Designing a minibinder against a DegV family EDD domain protein

The target, an EDD domain protein of the DegV family from Eubacteriaceae: MNMKKIHIITDSACDLPVERLRSYDVEVLPLYVTQGEIIFRDGIDILPETIYRQMAEGVIYKTSQIPYMDYFQCFERHAQAKQPALYLCFSSGLSGTFQTAQLACHDVCECYPDADIRVIDTKAVTGGLGMIVDVVALEAQKGRSMNELITLTQRCTAHIHHIFTVTNLDYVYRGGRLSKTSAVLGNALKIHPFMEVDRDGKLQITDKCRGEKRLLKKFVSYMETHTYDLAHQKIYFVDAVQQPLVDALQAMITKKTGNTNFEQTTLAPVIGTHIGPGSMTVFFFDENPL

The starting binder, 80 residues long: GLSPEERFQEFETFVFRLLVRYRRKYPEIDSEEAAYELKMLLMRLYLRYGPGEEMIRELKERGRRLFRNSPIIQEILEEI

In silico complex, binder last:
């Protein structure tokens, strides 16, 4: 009965409050943000306040994946310690980093045949990944098995919703993470994109709303249709310099349902490089994954 | 097409996977034949990806730190 609890690893695309991650003892691997020749570890060497101010001034940042050797070192350390570990990776629809993690995991497990190191593609990002980590890490602390945690992650992935808007689609187009069906939307003044992460983990523009009021009504209508127990479920918000829109949406939800159970954090620089300052993202489950 | 950053990432991945495989396969072997084989495989990757001198320097620094307990890998990294 001396089996170790499963150690949870995620990456810096997870937007969950730092104190929550610390309380779960979740290990966070940083992605990288670059400015010309300068390389920053996301959430360590560069923080949201700095990057969004600089982007507003016209500075162009890029991102890069977690390197193979960063994954290998992380997974090898746990293999050597005989520590079972589960890496909850942000969406393969948005980055090749999941494939790199799989290669490193494979190689570590060949080197250490008794190791129990697993990687899983959450198809989620930012607060959506954060919600999945929040659920899975808590269950890991209760002593759930690796297979139970993997099954739970798959249920979370099947039921998570990401809905969001951005103020400048140029950031999204520049990063190459948006499908070509959005070209018409980019030419219209005061048209706000309503965007989702689909079940393949890819960004989609699924509606366009003229004016902020119609945009907020779209968010509310979507949440009324797709949120299990909207009156009581904790709703997650992640923004980049967009508190006014968050405030307005939260007020509308509270007015309709009485729900004040909200969690909010700031968009990590690595994701903000791709969707820009002025973004608002909202996350919830359409079914209780437990 | 891969961006320069994506090419470096892919190059780094394959180089280090090769080094890890050799460390695992030959923990007790210091043979010149194994060292020569590894060097030739690394040179094939260099030719395929065409890395600049800065990319090679960065890879060597990371490799030296990660494989400091492997004399055969250390020697090859110094030669390339």
């Amino acid at each position: 009965m001396n089996m170790k609890k499963i150690h949870i690893i995620t990456d810096s695309a997870c937007d969950l409050p730092v104190e929550r991650l610390r309380s779960y003892d979740v290990e966070v691997l940083p992605l990288y943000v670059t400015q010309g020749e300068i390389i920053f570890r996301d959430g360590i060497d560069i923080l949201p306040e700095t990057i969004y101010r600089q982007m507003a001034e016209g500075v162009i940042y890029k991102t890069s994946q977690i390197p193979y050797m960063d994954y290998f070192q992380c997974f090898e350390r746990h293999a050597q310690a005989k520590q079972p570990a589960l890496y909850l990776c942000f969406s393969s629809g948005l980055s090749g980093t999941f494939q790199t993690a799989q290669l490193a995991c494979h190689d570590v497990c060949e080197c250490y045949p008794d190791a129990d190191i697993r990687v899983i593609d959450t198809k989620a990002v930012t607060g959506g990944l954060g919600m999945i980590v929040d659920v899975v890490a808590l269950e890991a602390q209760k002593g759930r098995s690796m297979n139970e945690l993997i099954t739970l992650t798959q249920r979370c992935t099947a039921h998570i919703h990401h809905i969001f808007t951005v103020t400048n689609l140029d950031y999204v187009y520049r990063g190459g993470r948006l499908s070509k069906t959005s070209a018409v939307l980019g030419n219209a003044l005061k048209i706000h994109p309503f965007m989702e992460v689909d079940r393949d983990g890819k960004l989609q523009i699924t509606d366009k709303c003229r004016g902020e009021k119609r945009l907020l009504k779209k968010f509310v209508s979507y949440m009324e249709t797709h949120t299990y127990d909207l009156a009581h479920q904790k709703i997650y918000f992640v923004d980049a310099v967009q508190q006014p829109l968050v405030d307005a949406l939260q007020a509308m939800i509270t007015k309709k349902t009485g729900n004040t159970n909200f969690e909010q954090t700031t968009l990590a620089p690595v994701i903000g490089t791709h969707i820009g300052p002025g973004s608002m993202t909202v996350f919830f489950f359409d079914e209780n994954p437990l | 097409g891969l961006s320069p950053e994506e090419r470096f990432q892919e190059f780094e991945t394959f180089v280090f996977r090769l080094l890890v495989r050799y460390r695992r396969k030959y923990p007790e072997i210091d043979s010149e034949e194994a060292a020569y084989e590894l060097k030739m495989l690394l040179m094939r990757l260099y030719l395929r990806y065409g890395p600049g001198e800065e990319m090679i320097r960065e890879l060597k620094e990371r490799g030296r730190r990660l494989f400091r307990n492997s004399p055969i890998i250390q020697e090859i990294l110094e030669e390339i």

The binder's first helix lies across a largely helical patch of the target formed by Tyr68, Met69, Phe72 and Leu103. Around this hydrophobic centre, the target's Asp107, Glu76 and Asp70 form salt bridges with binder Arg17, Arg23 and Arg62, respectively.

All structures and outcomes here come from comparing computed predictions, not from measurement. Each trial is judged against the reference, the best design so far, which is initially the starting binder.

1. Q: Are binder Arg17 to Phe, Val20 to Ile and Arg62 to Tyr, taken together, gain-of-affinity substitutions? A: No, predicted affinity falls sharply. In the reference, Arg17 rests against target Tyr68 and Leu103 while pairing with Asp107. Val20 touches target Phe72, and Arg62, on the third helix, pairs with target Asp70. The variant cannot be placed reliably. Lost charge pairing may be responsible, but no single change can be blamed.

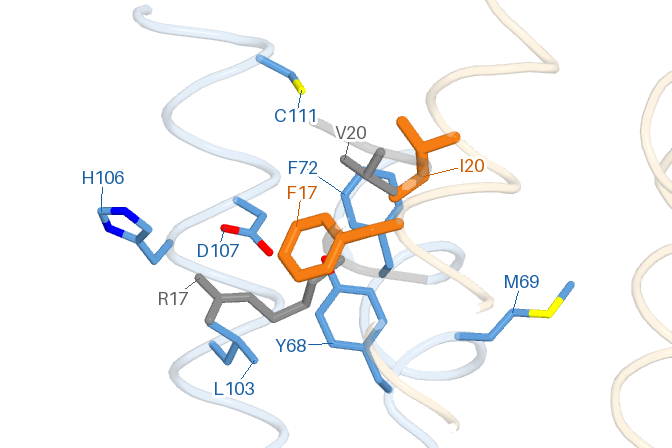
Arg17 to Phe and Val20 to Ile, with old side chains gray, new ones orange and target residues, including Tyr68, Phe72 and Asp107, blue. Only one of the repeated predictions is pictured each time, with dashes for its possible hydrogen bonds; the discussion ignores those that don't recur across predictions.

2. Q: How does combining Arg17 to Met, Arg23 to Asn and Arg24 to Ile look for binding? A: Poor; predicted binding deteriorates greatly. These first-helix arginines reach target Asp107, Glu76 and the Glu110 backbone, respectively. No dependable binding position emerges for the variant, perhaps because neutral side chains leave this acidic edge without partners. The starting binder remains the reference.

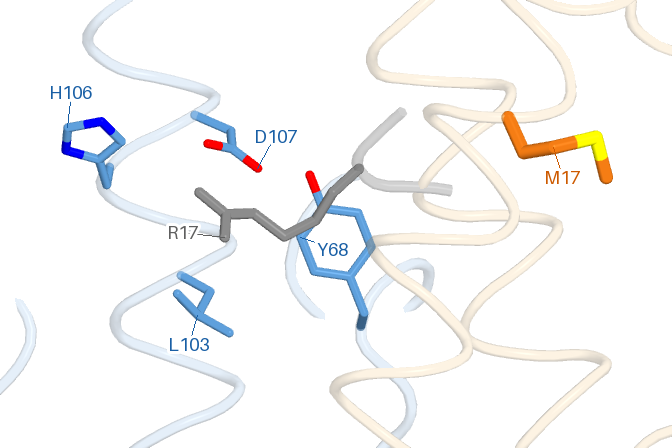
Arg17 to Met, overlaid on the reference pose beside target Tyr68, Leu103 and Asp107.

3. Q: Evaluate Arg23 to Met, Arg24 to Asn and Arg62 to Tyr together: better binder, worse binder, or equivalent? A: A far better binder, as modelled. Met23 and Tyr62 give up the salt bridges to target Glu76 and Asp70 and find no lasting partners. Asn24 loses target Glu110 and only grazes Cys111.

These local losses do not explain the gain, but the binder also shifts. Its Gln9 gains a hydrogen bond to target Thr100, its Val20 meets Met69, and its Lys39 meets Pro67. Meanwhile, its Glu5 leaves target Lys62 and its Leu66 leaves Met69. The new seating may fit better, though which change produces it is unresolved. All three are carried forward into the new reference.

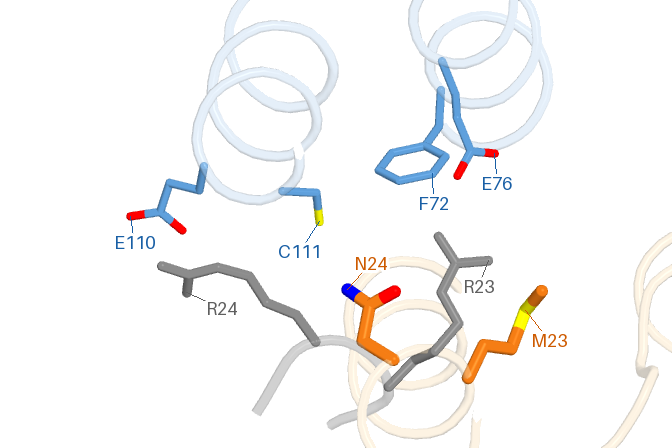
Arg24 to Asn and Arg23 to Met near target Phe72, Glu76, Glu110 and Cys111.

4. Q: Is Arg17 to Tyr a gain-of-affinity substitution? A: No, it greatly reduces predicted affinity. Binder Arg17 lies against target Tyr68 and pairs with Asp107, whereas the variant has no trustworthy placement. Tyrosine offers packing surface but no positive charge, which suggests that this position needs arginine's flexible stem and charged tip.

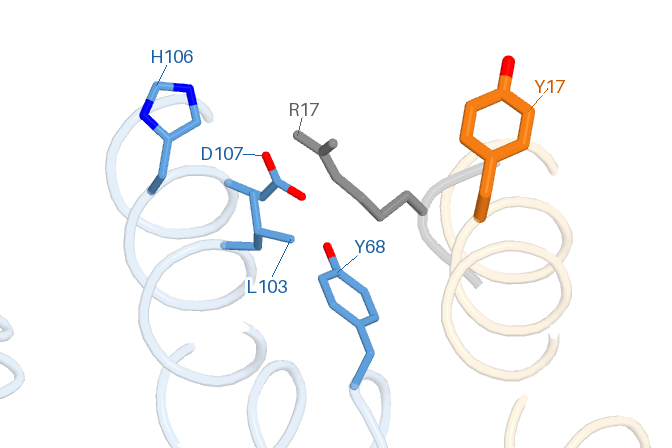
Arg17 to Tyr, overlaid on the reference pose beside target Tyr68, Leu103 and Asp107.

5. Q: How do Glu12 to Asp, Val20 to Gly and Arg48 to Thr look together? A: Poor; computed binding is far weaker. Binder Glu12 contacts target Pro67 and hydrogen bonds to the Tyr68 backbone, Val20 covers target Met69 and Phe72, and second-helix Arg48 pairs with target Glu37. The variant's position is uncertain. Each replacement is shorter, and glycine also tends to destabilize helices, so any of them could contribute.

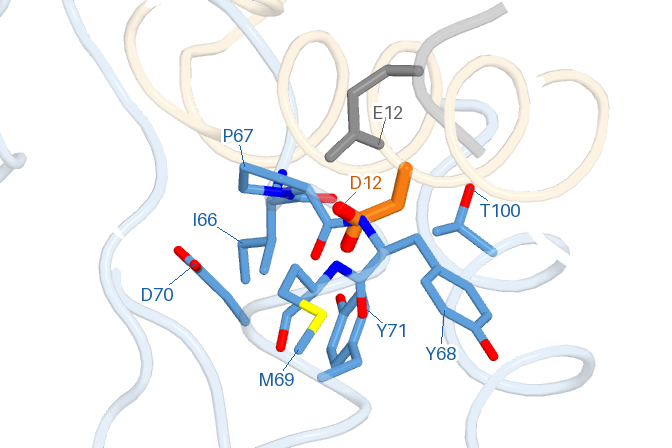
Glu12 to Asp, overlaid on the reference pose near target Pro67, Tyr68 and Met69.

6. Q: Evaluate Glu5 to Ser, Arg17 to Met and Leu47 to Phe together: better, worse, or equivalent? A: A much worse binder is predicted. In the reference, Glu5 and Arg17 form salt bridges with target Arg177 and Asp107, while Leu47 nestles against target Thr34, Glu37 and Ile39. The variant yields no convincing complex. Losing Arg17 could be enough, as trial 4 suggests, but the effects are not separated here.

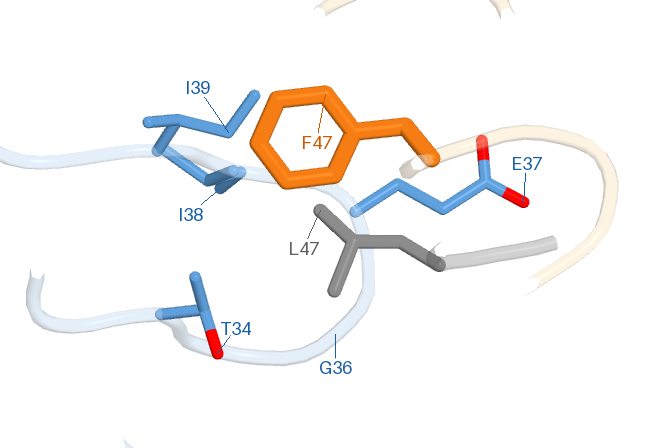
Leu47 to Phe, overlaid on the reference pose near target Thr34, Glu37 and Ile39.

7. Q: Does Phe16 to Asn gain affinity? A: No, predicted affinity drops steeply. The ring of binder Phe16 sits against target Tyr68 and Met69 at the centre of the site. With asparagine there, the binder cannot be positioned with confidence. A small polar amide probably cannot replace the ring's broad hydrophobic contact.

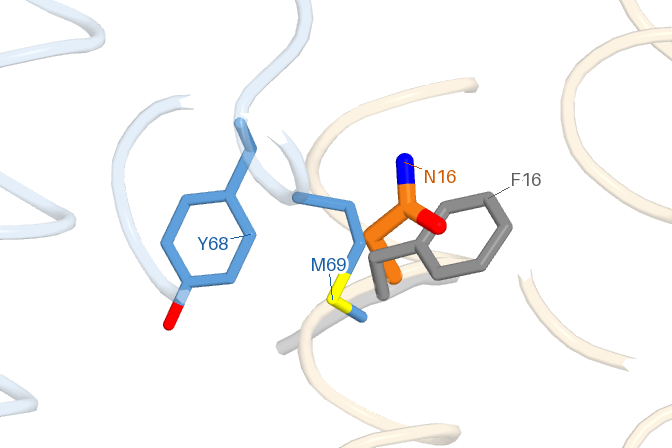
Phe16 to Asn beside target Tyr68 and Met69.

8. Q: How does Leu47 to Phe alone look for binding? A: Poor; modelled binding deteriorates. On the binder's second helix, leucine fits against target Thr34, Glu37 and Ile39. Phenylalanine keeps Thr34 but trades the other two for target Lys62 and Ser64. The larger ring apparently turns toward more polar neighbours, which may repay its burial less well.

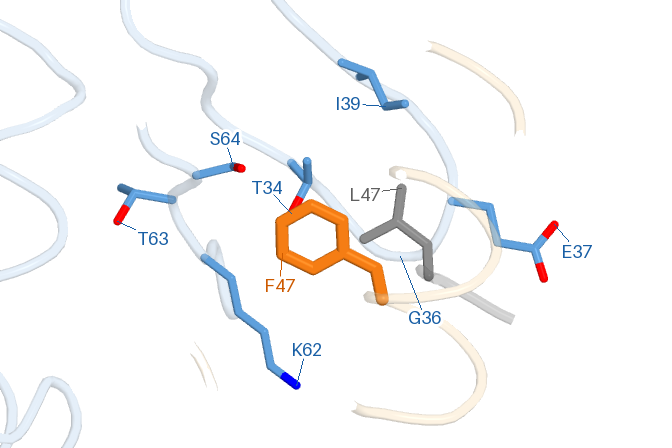
Leu47 to Phe among target Thr34, Glu37, Ile39, Lys62 and Ser64.

9. Q: Evaluate Gln9 to Ala, Met40 to Phe and Met43 to Ile together: better, worse, or equivalent? A: A far worse binder, by prediction. Ala9 loses the hydrogen bond to target Thr100 and scarcely reaches Gln65. Both second-helix replacements keep target Ile39, but Phe40 gains target Tyr32 while Ile43 loses it. Binder Leu47 also comes away from Ile39. Flexible methionines may suit this strand surface better than stiffer side chains, although no change is isolated.

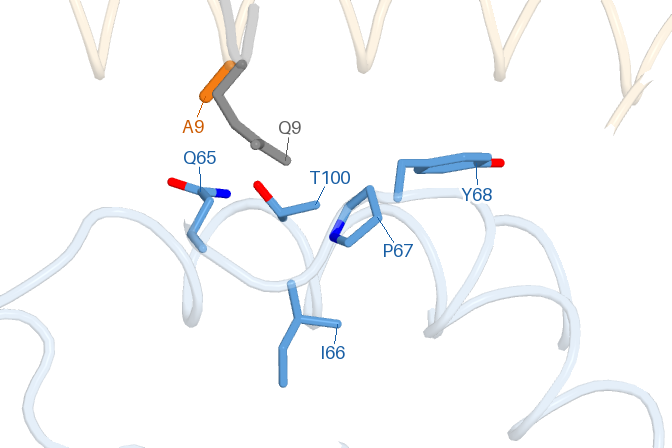
Gln9 to Ala near target Gln65, Pro67 and Thr100.

10. Q: Is Met23 to Arg a gain-of-affinity substitution? A: Yes, predicted affinity improves. Binder Met23 has no persistent partner, whereas arginine restores the salt bridge to target Glu76, the likely source of the gain. Binder Leu19 also takes over from Val20 in touching target Met69. Trial 3 may therefore have succeeded despite losing Arg23, since a helpful combination can hide a costly change. This design becomes the reference.

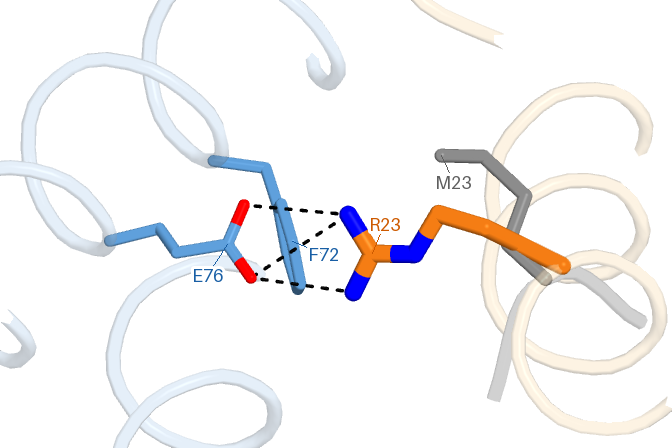
Met23 to Arg beside target Phe72 and Glu76.

11. Q: How does Glu12 to Val look for binding? A: Poor; binding is expected to weaken. Binder Glu12 lies along target Pro67 and hydrogen bonds to the Tyr68 backbone. Valine's side chain cannot make that bond and only brushes Pro67, while binder Leu19 loses target Met69. Binder Glu5 and Gln9 gain hydrogen bonds around target Ser64, but these apparently do not compensate.

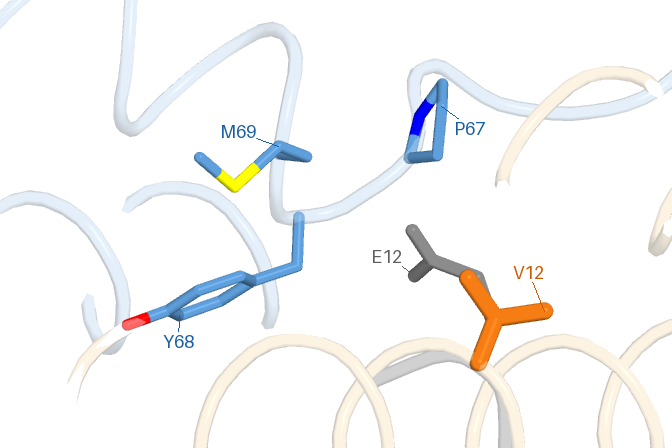
Glu12 to Val beside target Pro67, Tyr68 and Met69.

12. Q: Evaluate Val20 to Ile: better binder, worse binder, or equivalent? A: About equivalent in the prediction. Isoleucine keeps valine's contact with target Phe72 and also reaches Met69, but binder Arg48 loses its salt bridge to target Glu37. There seems to be room for an extra carbon, with gain and loss perhaps cancelling. The reference keeps Val20.

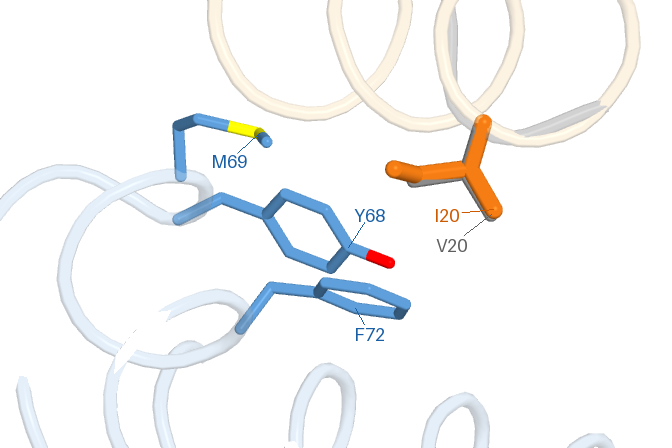
Val20 to Ile near target Tyr68, Met69 and Phe72.

13. Q: Does Thr13 to Arg gain affinity? A: No, it reduces computed affinity. Binder Thr13 touches target Tyr68, and arginine adds Leu103 and a salt bridge to Asp107. Binder Phe16 and Lys39 gain contacts too. However, binder Arg17 loses its packing against Tyr68 and Leu103, and Glu5 parts from target Arg177. The new arginine seems to compete for a site that Arg17, one helical turn away, already fills.

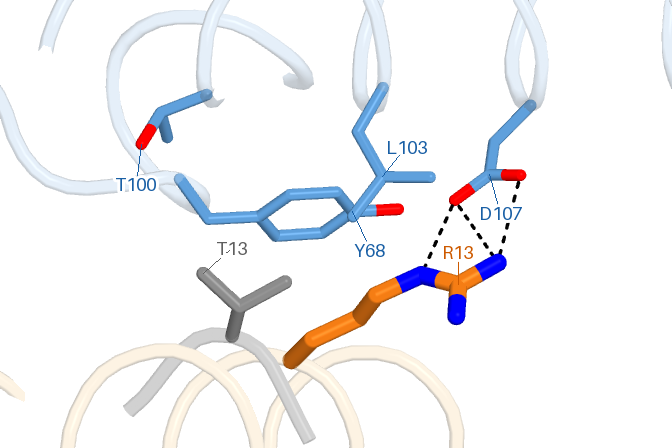
Thr13 to Arg among target Tyr68, Thr100, Leu103 and Asp107.

14. Q: How does Gln9 to Ala alone look for binding? A: Unremarkable, with predicted binding essentially unchanged. Alanine gives up the hydrogen bond to target Thr100 and most of the contact with Gln65. That bond may be worth little because water can satisfy the same groups. This points to the methionine changes as the trouble in trial 9, though the reference then differed at position 23. Gln9 is retained.

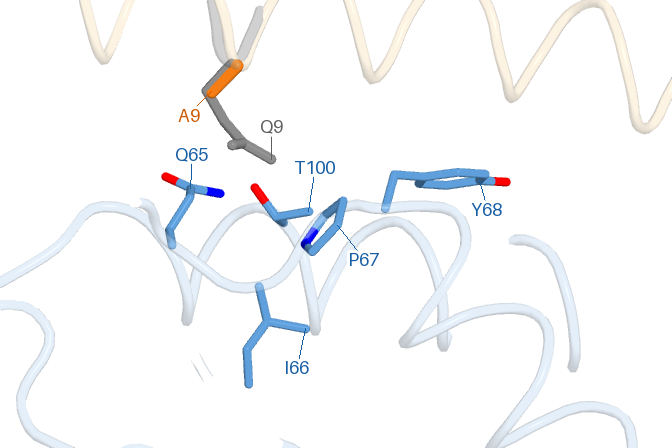
Gln9 to Ala beside target Gln65, Ile66 and Thr100.

15. Q: Evaluate Arg48 to Asp: better binder, worse binder, or equivalent? A: A far worse binder, as modelled. Binder Arg48 rests against Glu37 in a target loop and forms a salt bridge with it. Aspartate instead puts a negative charge near that glutamate, probably turning attraction into repulsion. The change is not kept.

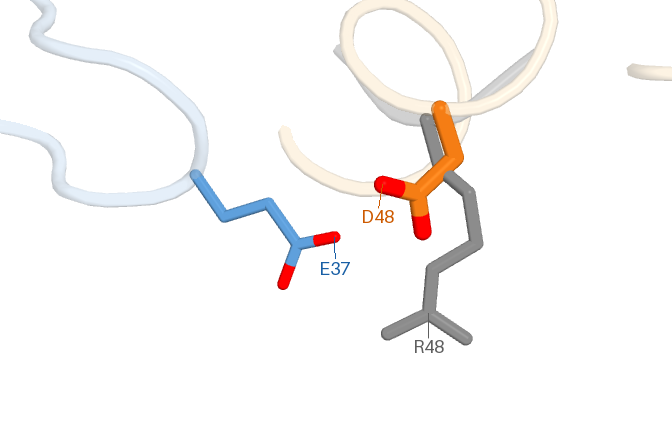
Arg48 to Asp beside target Glu37.

The best design overall comes from trial 10 and is predicted to bind far better than the starting binder. It differs only by Arg24 to Asn and Arg62 to Tyr. Neither new residue makes a firm target contact, so their joint benefit appears indirect.

Its sequence: GLSPEERFQEFETFVFRLLVRYRNKYPEIDSEEAAYELKMLLMRLYLRYGPGEEMIRELKEYGRRLFRNSPIIQEILEEI

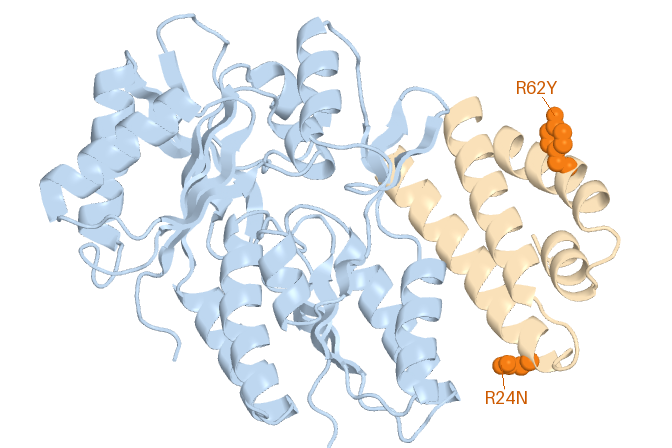
The final complex, with the target pale blue, the binder pale orange and side chains that differ from the start as orange spheres.

For this target, the predictions favor a first helix with a large hydrophobic side chain, Phe16, against target Tyr68 and Met69, and valine or isoleucine at position 20 against target Phe72. Around that core, they favor Arg17 facing target Asp107, Arg23 facing target Glu76, and Glu12 reaching the target's Tyr68 backbone. Position 13 does better with compact threonine than with arginine, while position 9 tolerates alanine.

On the second helix, the predictions favor Leu47 against the target's strands, Arg48 opposite target Glu37 and, less certainly, methionines at 40 and 43. They disfavor replacing Arg17, a small polar residue at 16, valine at 12, phenylalanine at 47, a negative charge at 48, and keeping both starting arginines at 24 and 62.